# Mutating a minibinder against Cas2

Our target is the CRISPR-associated endoribonuclease Cas2, from Euryarchaeota.

Target sequence: MPSKFVLIAYDITDNSLRNRLVDVLFYFNLQRVQYSVFLGYISETHLNHMVEQIYDDFEHEDVKILIVEICKGCFKNIRSINYDIPKEERKHLVV

Starting binder: SKKADEARAIYEVAKAKNKALGELKKLKDKLSLEELEAKVKAVAKEHMAGFLEAFKGSGLSKDDIKFIVNARANQTMQELQQ

Co-folded model of the target and the binder:
């Protein structure tokens, strides 16, 4: 299945909860482009696992999380100022 | 207590990461991408082994620690590639 391009934005004031989400987003190797904004390519399988984990971890917490899948046609229309938008899926480091 | 042990374990992981990151930032302009990846993996492996030992009796499972270490290695690579 082809990779999806996703954008994740959040508003989390609690440091512990915020760090937990940040670790998940880095684990799935999304790129942090602003303090509270991640984006990047992810396989559909990994996207489903990531979304399930986020839901399980945060559905009962006082947090706001937005997950946006961006289609290939829509990706061509993304405009940025002083951003390097990821062009390809990043290689995972495995320890 | 469990909470104190977890806080100490999280602090030790953060401290080791910050030291390793500082050293890698000093070298990043002198290394190829492949060399940098190898060094980040080596640091992560040392941290994993040492932190599994240091985290004995903490509230964190081995899988939790492995998850965190891998997440932080990915973060380190991104920060070095800025």
């Amino acid at each position: 299945m082809p990779s999806k391009f996703v954008l994740i934005a959040y508003d989390i004031t609690d440091n512990s909860l915020r760090n937990r989400l940040v670790d998940v987003l880095f684990y799935f190797n999304l790129q942090r482009v602003q303090y509270s904004v991640f984006l990047g390519y992810i396989s559909e399988t990994h996207l489903n696992h990531m979304v399930e984990q986020i839901y399980d971890d945060f559905e009962h917490e006082d947090v706001k999380i937005l997950i946006v899948e961006i289609c290939k046609g829509c990706f061509k229309n993304i405009r940025s100022i002083n951003y390097d938008i990821p062009k390809e899926e990043r290689k995972h480091l495995v320890v | 207590s469990k909470k104190a042990d977890e806080a100490r374990a999280i602090y030790e992981v953060a401290k080791a990461k910050n030291k390793a990151l500082g050293e890698l930032k000093k070298l990043k302009d002198k290394l190829s991408l492949e060399e940098l990846e190898a060094k980040v993996k080596a640091v992560a492996k040392e941290h994993m082994a040492g932190f599994l030992e240091a985290f004995k009796g903490s509230g964190l499972s081995k899988d939790d620690i492995k998850f965190i270490v891998n997440a932080r290695a990915n973060q380190t690579m991104q920060e070095l590639q800025q």

Every structure and outcome we discuss is a computed prediction, with nothing measured.

## Round 1: L33P

We begin with L33P in the binder's second helix, and predicted binding is much stronger. Neither leucine nor proline keeps a contact with the target here, so local contacts don't explain the gain.

Elsewhere, binder I10 now packs against target N19, R20 and D23, while binder F67 leaves target D23 and binder N70 stops packing against target V95. Perhaps proline's restricted backbone adjusts how the helices sit. This design becomes our incumbent, the best so far, on which we build.

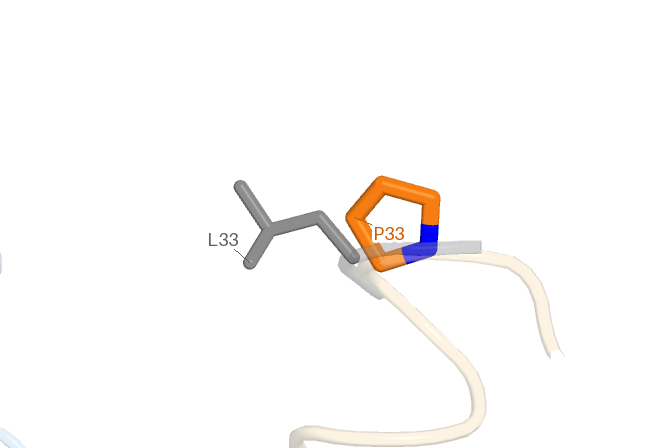
Binder mutation L33P, with the old side chain gray and the new one orange; target residues, blue in close-ups, are too distant to appear here. These views use one predicted model apiece and draw its polar contacts as dashes; the text counts only contacts that most of the models share.

## Round 2: Q75R

Q75R, in the third helix, ranks lower than the incumbent. Both side chains lie against target F26, but arginine brings a positive charge close to target R32, so repulsion is a plausible cause. Binder E6 also loses its salt bridge to target R20, and binder I10 lets go of target N19 and R20. We keep glutamine.

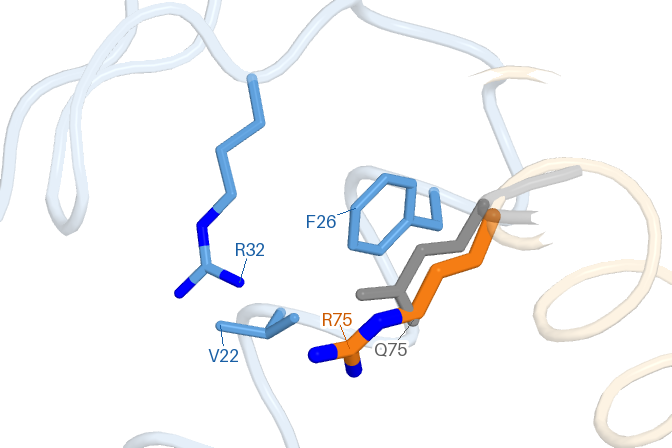
Binder mutation Q75R beside target V22, F26 and R32.

## Round 3: I68M

On the same helix we try I68M, and the predicted effect is negative. Isoleucine only grazes target D23, as does methionine, which tells us little. Farther away, binder K41 ends up near the like charge of target K91, and that may contribute. Isoleucine stays.

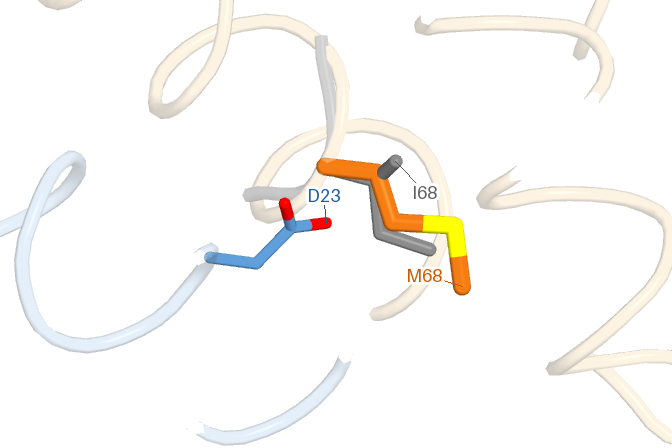
Binder mutation I68M with target D23.

## Round 4: N70M

With N70M, still in the third helix, predicted binding is much weaker. The asparagine rests against target Y27 and hydrogen-bonds to the backbone of target V95. With methionine, the binder has no reliable placement, so we can't read new contacts. A long, flexible side chain may give up that bond without fitting well enough to compensate.

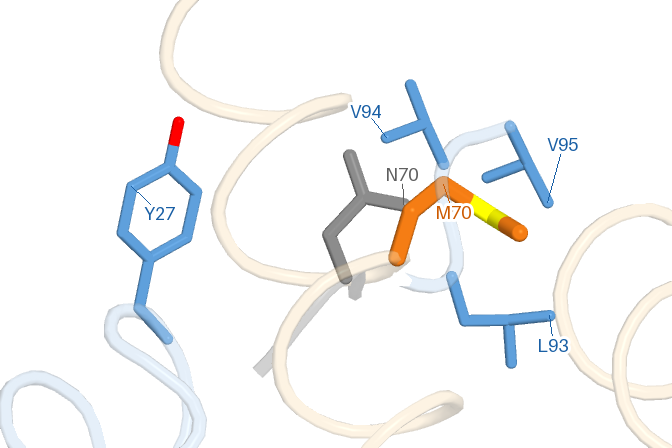
Binder mutation N70M, overlaid on the earlier pose, with target Y27, L93, V94 and V95.

## Round 5: Q75L

Back at binder position 75, Q75L ranks far lower. Glutamine packs against target F26, whereas the leucine variant can't be positioned with confidence. You might expect a hydrophobic residue to suit an aromatic neighbor, but the site may prefer glutamine's slender shape and neutral, polar tip.

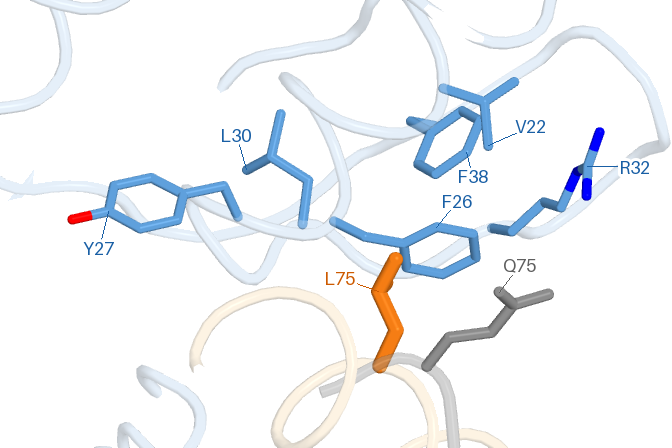
Binder mutation Q75L, superimposed on the earlier pose, near target F26, Y27, L30 and R32.

## Round 6: I10V

Moving to the first helix, I10V has a strongly negative predicted effect. Isoleucine packs against target N19, R20 and D23; valine, one carbon smaller, merely brushes N19 and D23. Binder F67 regains target D23, while binder K41 loses target V95. Position 10 seems to need enough reach to engage the target helix, and the incumbent stands.

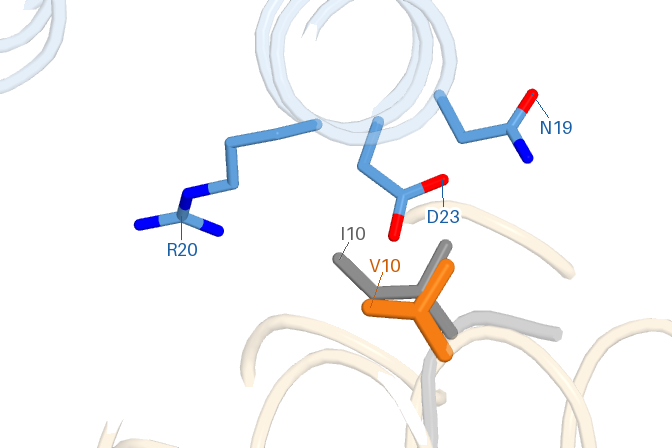
Binder mutation I10V facing target N19, R20 and D23.

## Round 7: Q78R

Q78R, late in the third helix, makes predicted binding much weaker. This glutamine packs against target F26 and R90 and hydrogen-bonds to the backbone of target L30 and R32. The arginine variant yields no dependable pose. An amide can both donate and accept hydrogen bonds, and arginine probably can't reproduce that arrangement, especially among the target's own arginines.

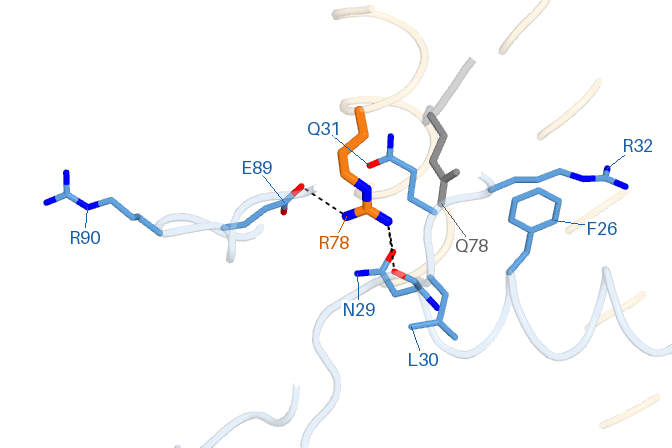
Binder mutation Q78R among target residues including F26, L30, R32 and R90.

## Round 8: A71L

Next comes A71L, in the middle of the third helix, and it ranks far below the incumbent. Alanine's methyl group nestles against target D23, F26 and Y27. With leucine, the arrangement of the complex becomes uncertain. The likely reading is that the helices approach too closely here to admit a bigger side chain.

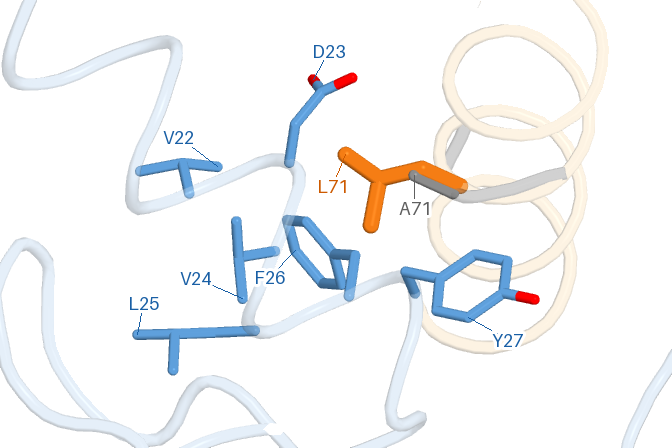
Binder mutation A71L, laid onto the earlier pose, against the target stretch from V22 to Y27.

## Round 9: E37D

For E37D, in the second helix, the predicted effect is strongly negative. Glutamate forms a salt bridge with target K91 and packs against target L93; aspartate leaves us without a trustworthy pose. The charge is unchanged, so the shorter reach may matter, as may aspartate's poorer tendency to form a helix.

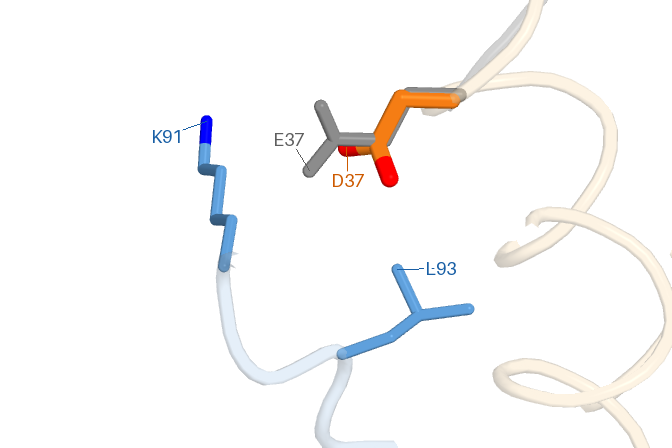
Binder mutation E37D, overlaid on the earlier pose, with target K91 and L93.

## Round 10: A71K

We return to binder position 71 with A71K, and predicted binding is far weaker. Lysine could in principle pair with target D23, yet no well-defined interface replaces alanine's snug fit against target D23, F26 and Y27. With both a hydrophobic and a charged replacement faring badly, size looks like the shared problem.

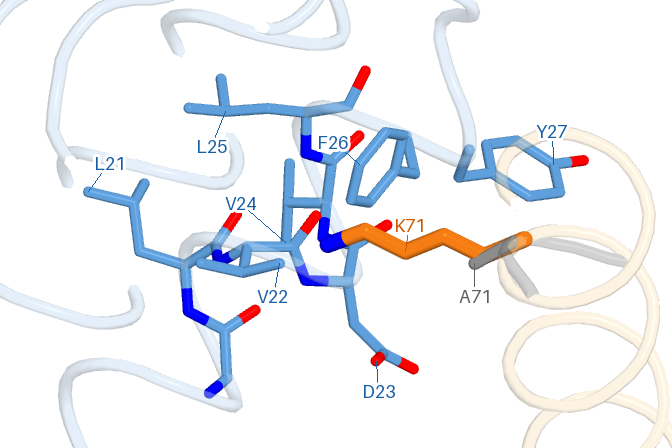
Binder mutation A71K, placed on the earlier pose, alongside target residues R20 through Y27.

## Round 11: K41R and A44Y

Two second-helix mutations, K41R and A44Y, together rank far lower. Binder K41 packs against target L93 and V95; arginine keeps L93, drops V95 and hydrogen-bonds to the backbone of target V94. At binder position 44, tyrosine touches target V95 just as alanine does.

Binder A73 also gains target L93, but binder E6 loses its salt bridge to target R20, and binder I10 loses target N19 and R20. Extra bulk on one side may loosen the other, though we can't assign that to either mutation. We keep neither.

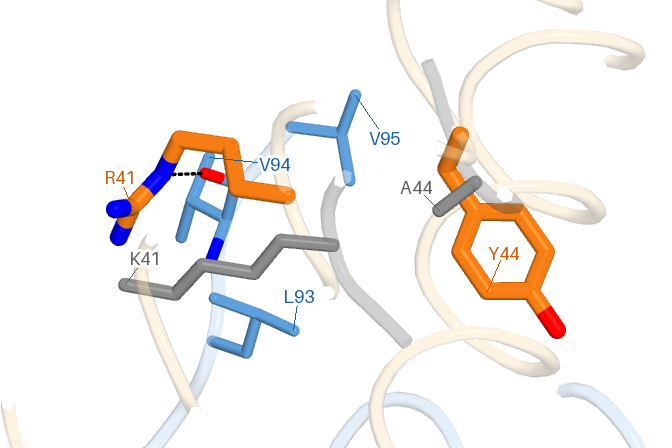
Binder mutations K41R and A44Y with target L93, V94 and V95.

## Round 12: I10K

With I10K in the first helix, predicted binding is stronger. Isoleucine's packing against target N19, R20 and D23 gives way to a salt bridge with D23. Meanwhile, binder F67 picks up target D23 and loses target Q53, and binder K41 loses target V95.

Think back to valine, which seems to fall short of this surface. Lysine offers length and a complementary charge, which plausibly outweigh the lost packing. The new incumbent carries L33P and I10K.

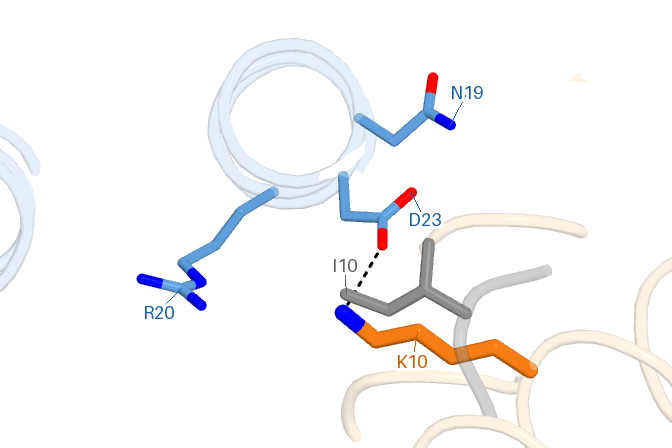
Binder mutation I10K facing target N19, R20 and D23.

## Round 13: E37P and Q75M

Pairing E37P in the second helix with Q75M in the third has a strongly negative predicted effect. In this incumbent, binder E37 only skims target L93, and proline makes no lasting contact. Binder position 75 leaves target F26 for target Y10, Y35 and S36, as the whole binder adopts a different pose.

Proline may distort its helix, or methionine may favor another surface; this round can't separate them. Both are dropped.

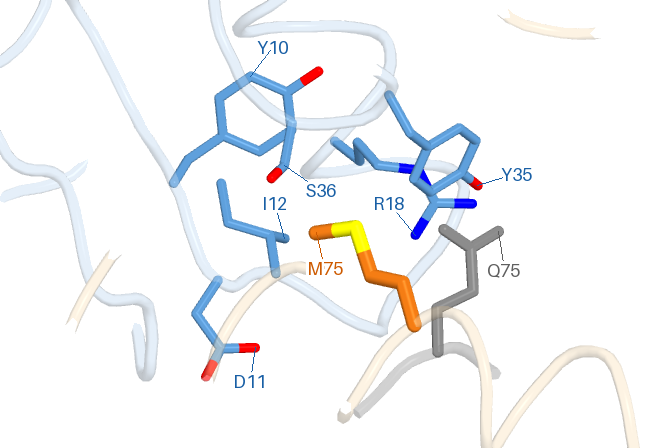
Binder mutation Q75M, with the old binder laid onto the new pose, near target Y10, Y35 and S36.

## Round 14: H47K

H47K, in the second helix, ranks lower. Neither histidine nor lysine holds a contact with the target, so the interface offers no explanation. We retain histidine.

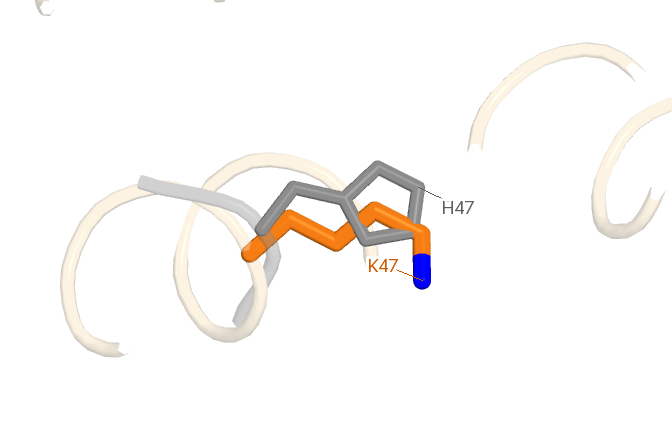
Binder mutation H47K, with no target residue near enough to draw.

## Round 15: N70I and Q81E

Now we combine N70I and Q81E on the third helix, and the predicted effect is positive. At binder position 70, isoleucine keeps target Y27 and trades the backbone hydrogen bond to target V95 for packing against target V94. At position 81, glutamate turns a hydrogen bond with target R90 into a salt bridge. Binder K45 and M48 both lose contact with target V95.

So asparagine's hydrogen bond is dispensable in this setting. Compact, branched isoleucine may fit where methionine doesn't, and the new charge pair may help, but neither mutation is tested alone. Both join the incumbent.

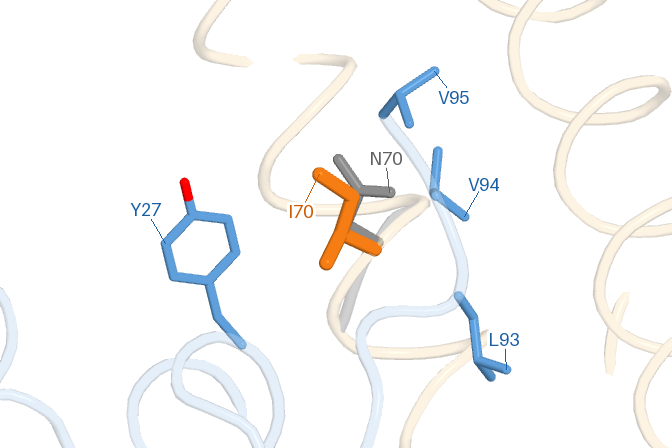
Binder mutation N70I with target Y27, L93, V94 and V95.

## Round 16: I70K and A71I

The neighboring mutations I70K and A71I leave predicted binding much weaker. Binder position 70 loses target Y27 and V94 and finds no stable partner. Position 71 keeps target Y27 but loses D23 and F26, and the pose shifts. Charge on a hydrophobic patch and bulk in a tight spot could both contribute. We discard the pair.

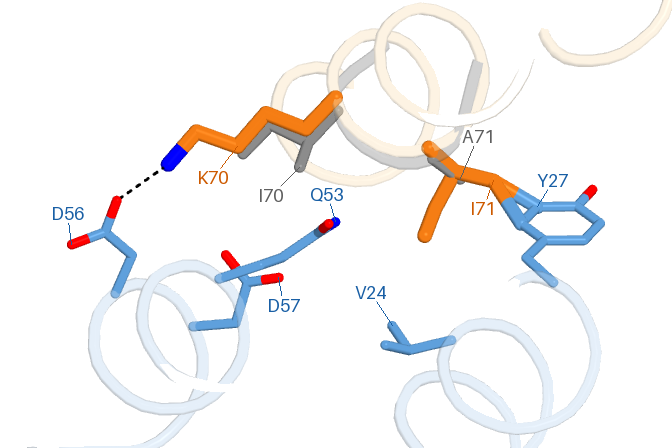
Binder mutations I70K and A71I, with the old binder laid onto the new pose, near target V24, Y27, Q53, D56 and D57.

## Round 17: A73P

A73P ranks far below the incumbent. The alanine makes only glancing contact with target L93 and V94, yet proline leaves the binder without a credible placement. Proline lacks the backbone amide hydrogen that a helix relies on, so it probably disrupts the third helix in the middle of its binding surface. Alanine stays.

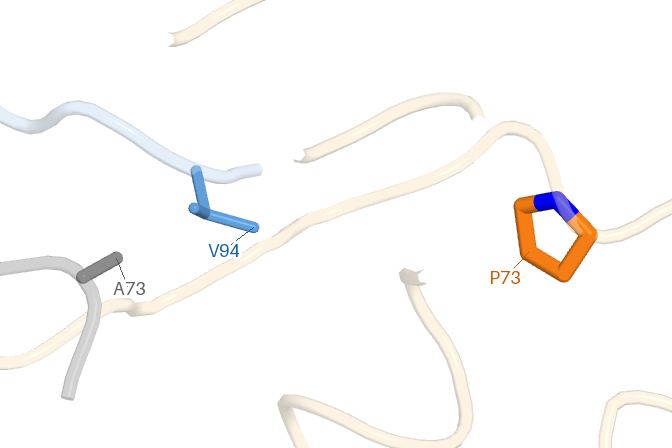
Binder mutation A73P, overlaid on the earlier pose, beside target V94.

## What this target wants

Our best design comes from round 15 and carries I10K, L33P, N70I and Q81E. It ranks far higher than the start, and its interface is predicted with confidence.

Final binder: SKKADEARAKYEVAKAKNKALGELKKLKDKLSPEELEAKVKAVAKEHMAGFLEAFKGSGLSKDDIKFIVIARANQTMQELEQ

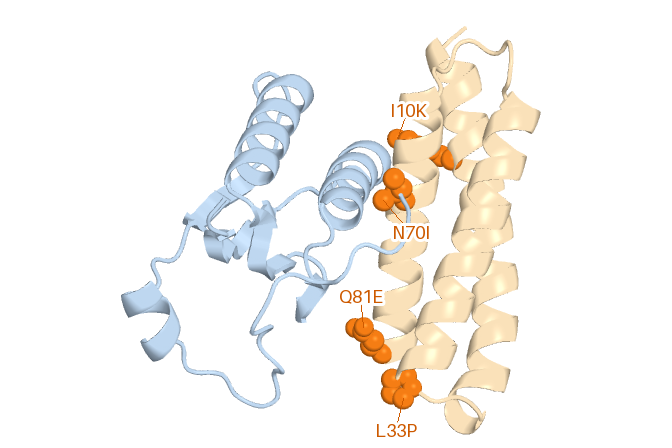
The final complex, with the target pale blue, the binder pale orange and the side chains that differ from the start as orange spheres.

The binder's third helix carries most of the modelled interface. Around target Y27, the predictions favor aromatic F67, compact hydrophobic I70 and a small alanine at 71. Binder N74 and Q78 offer amides to the target backbone, the former at F26 and Y27, the latter at L30 and R32. Glutamine remains the preferred choice at binder position 75, against target F26, while binder K41 and M77 cover target L93.

Around that core, the predictions favor complementary charges with enough reach: binder K10 and R72 pair with target D23, and binder E81 with target R90, although E81 and I70 are supported only as a pair. They also favor proline at binder position 33, away from the target.

Finally, they argue against enlarging binder position 71, shortening 10 or 37, putting methionine at 70, bringing arginine to 75 or 78, and placing proline in the middle of the third helix.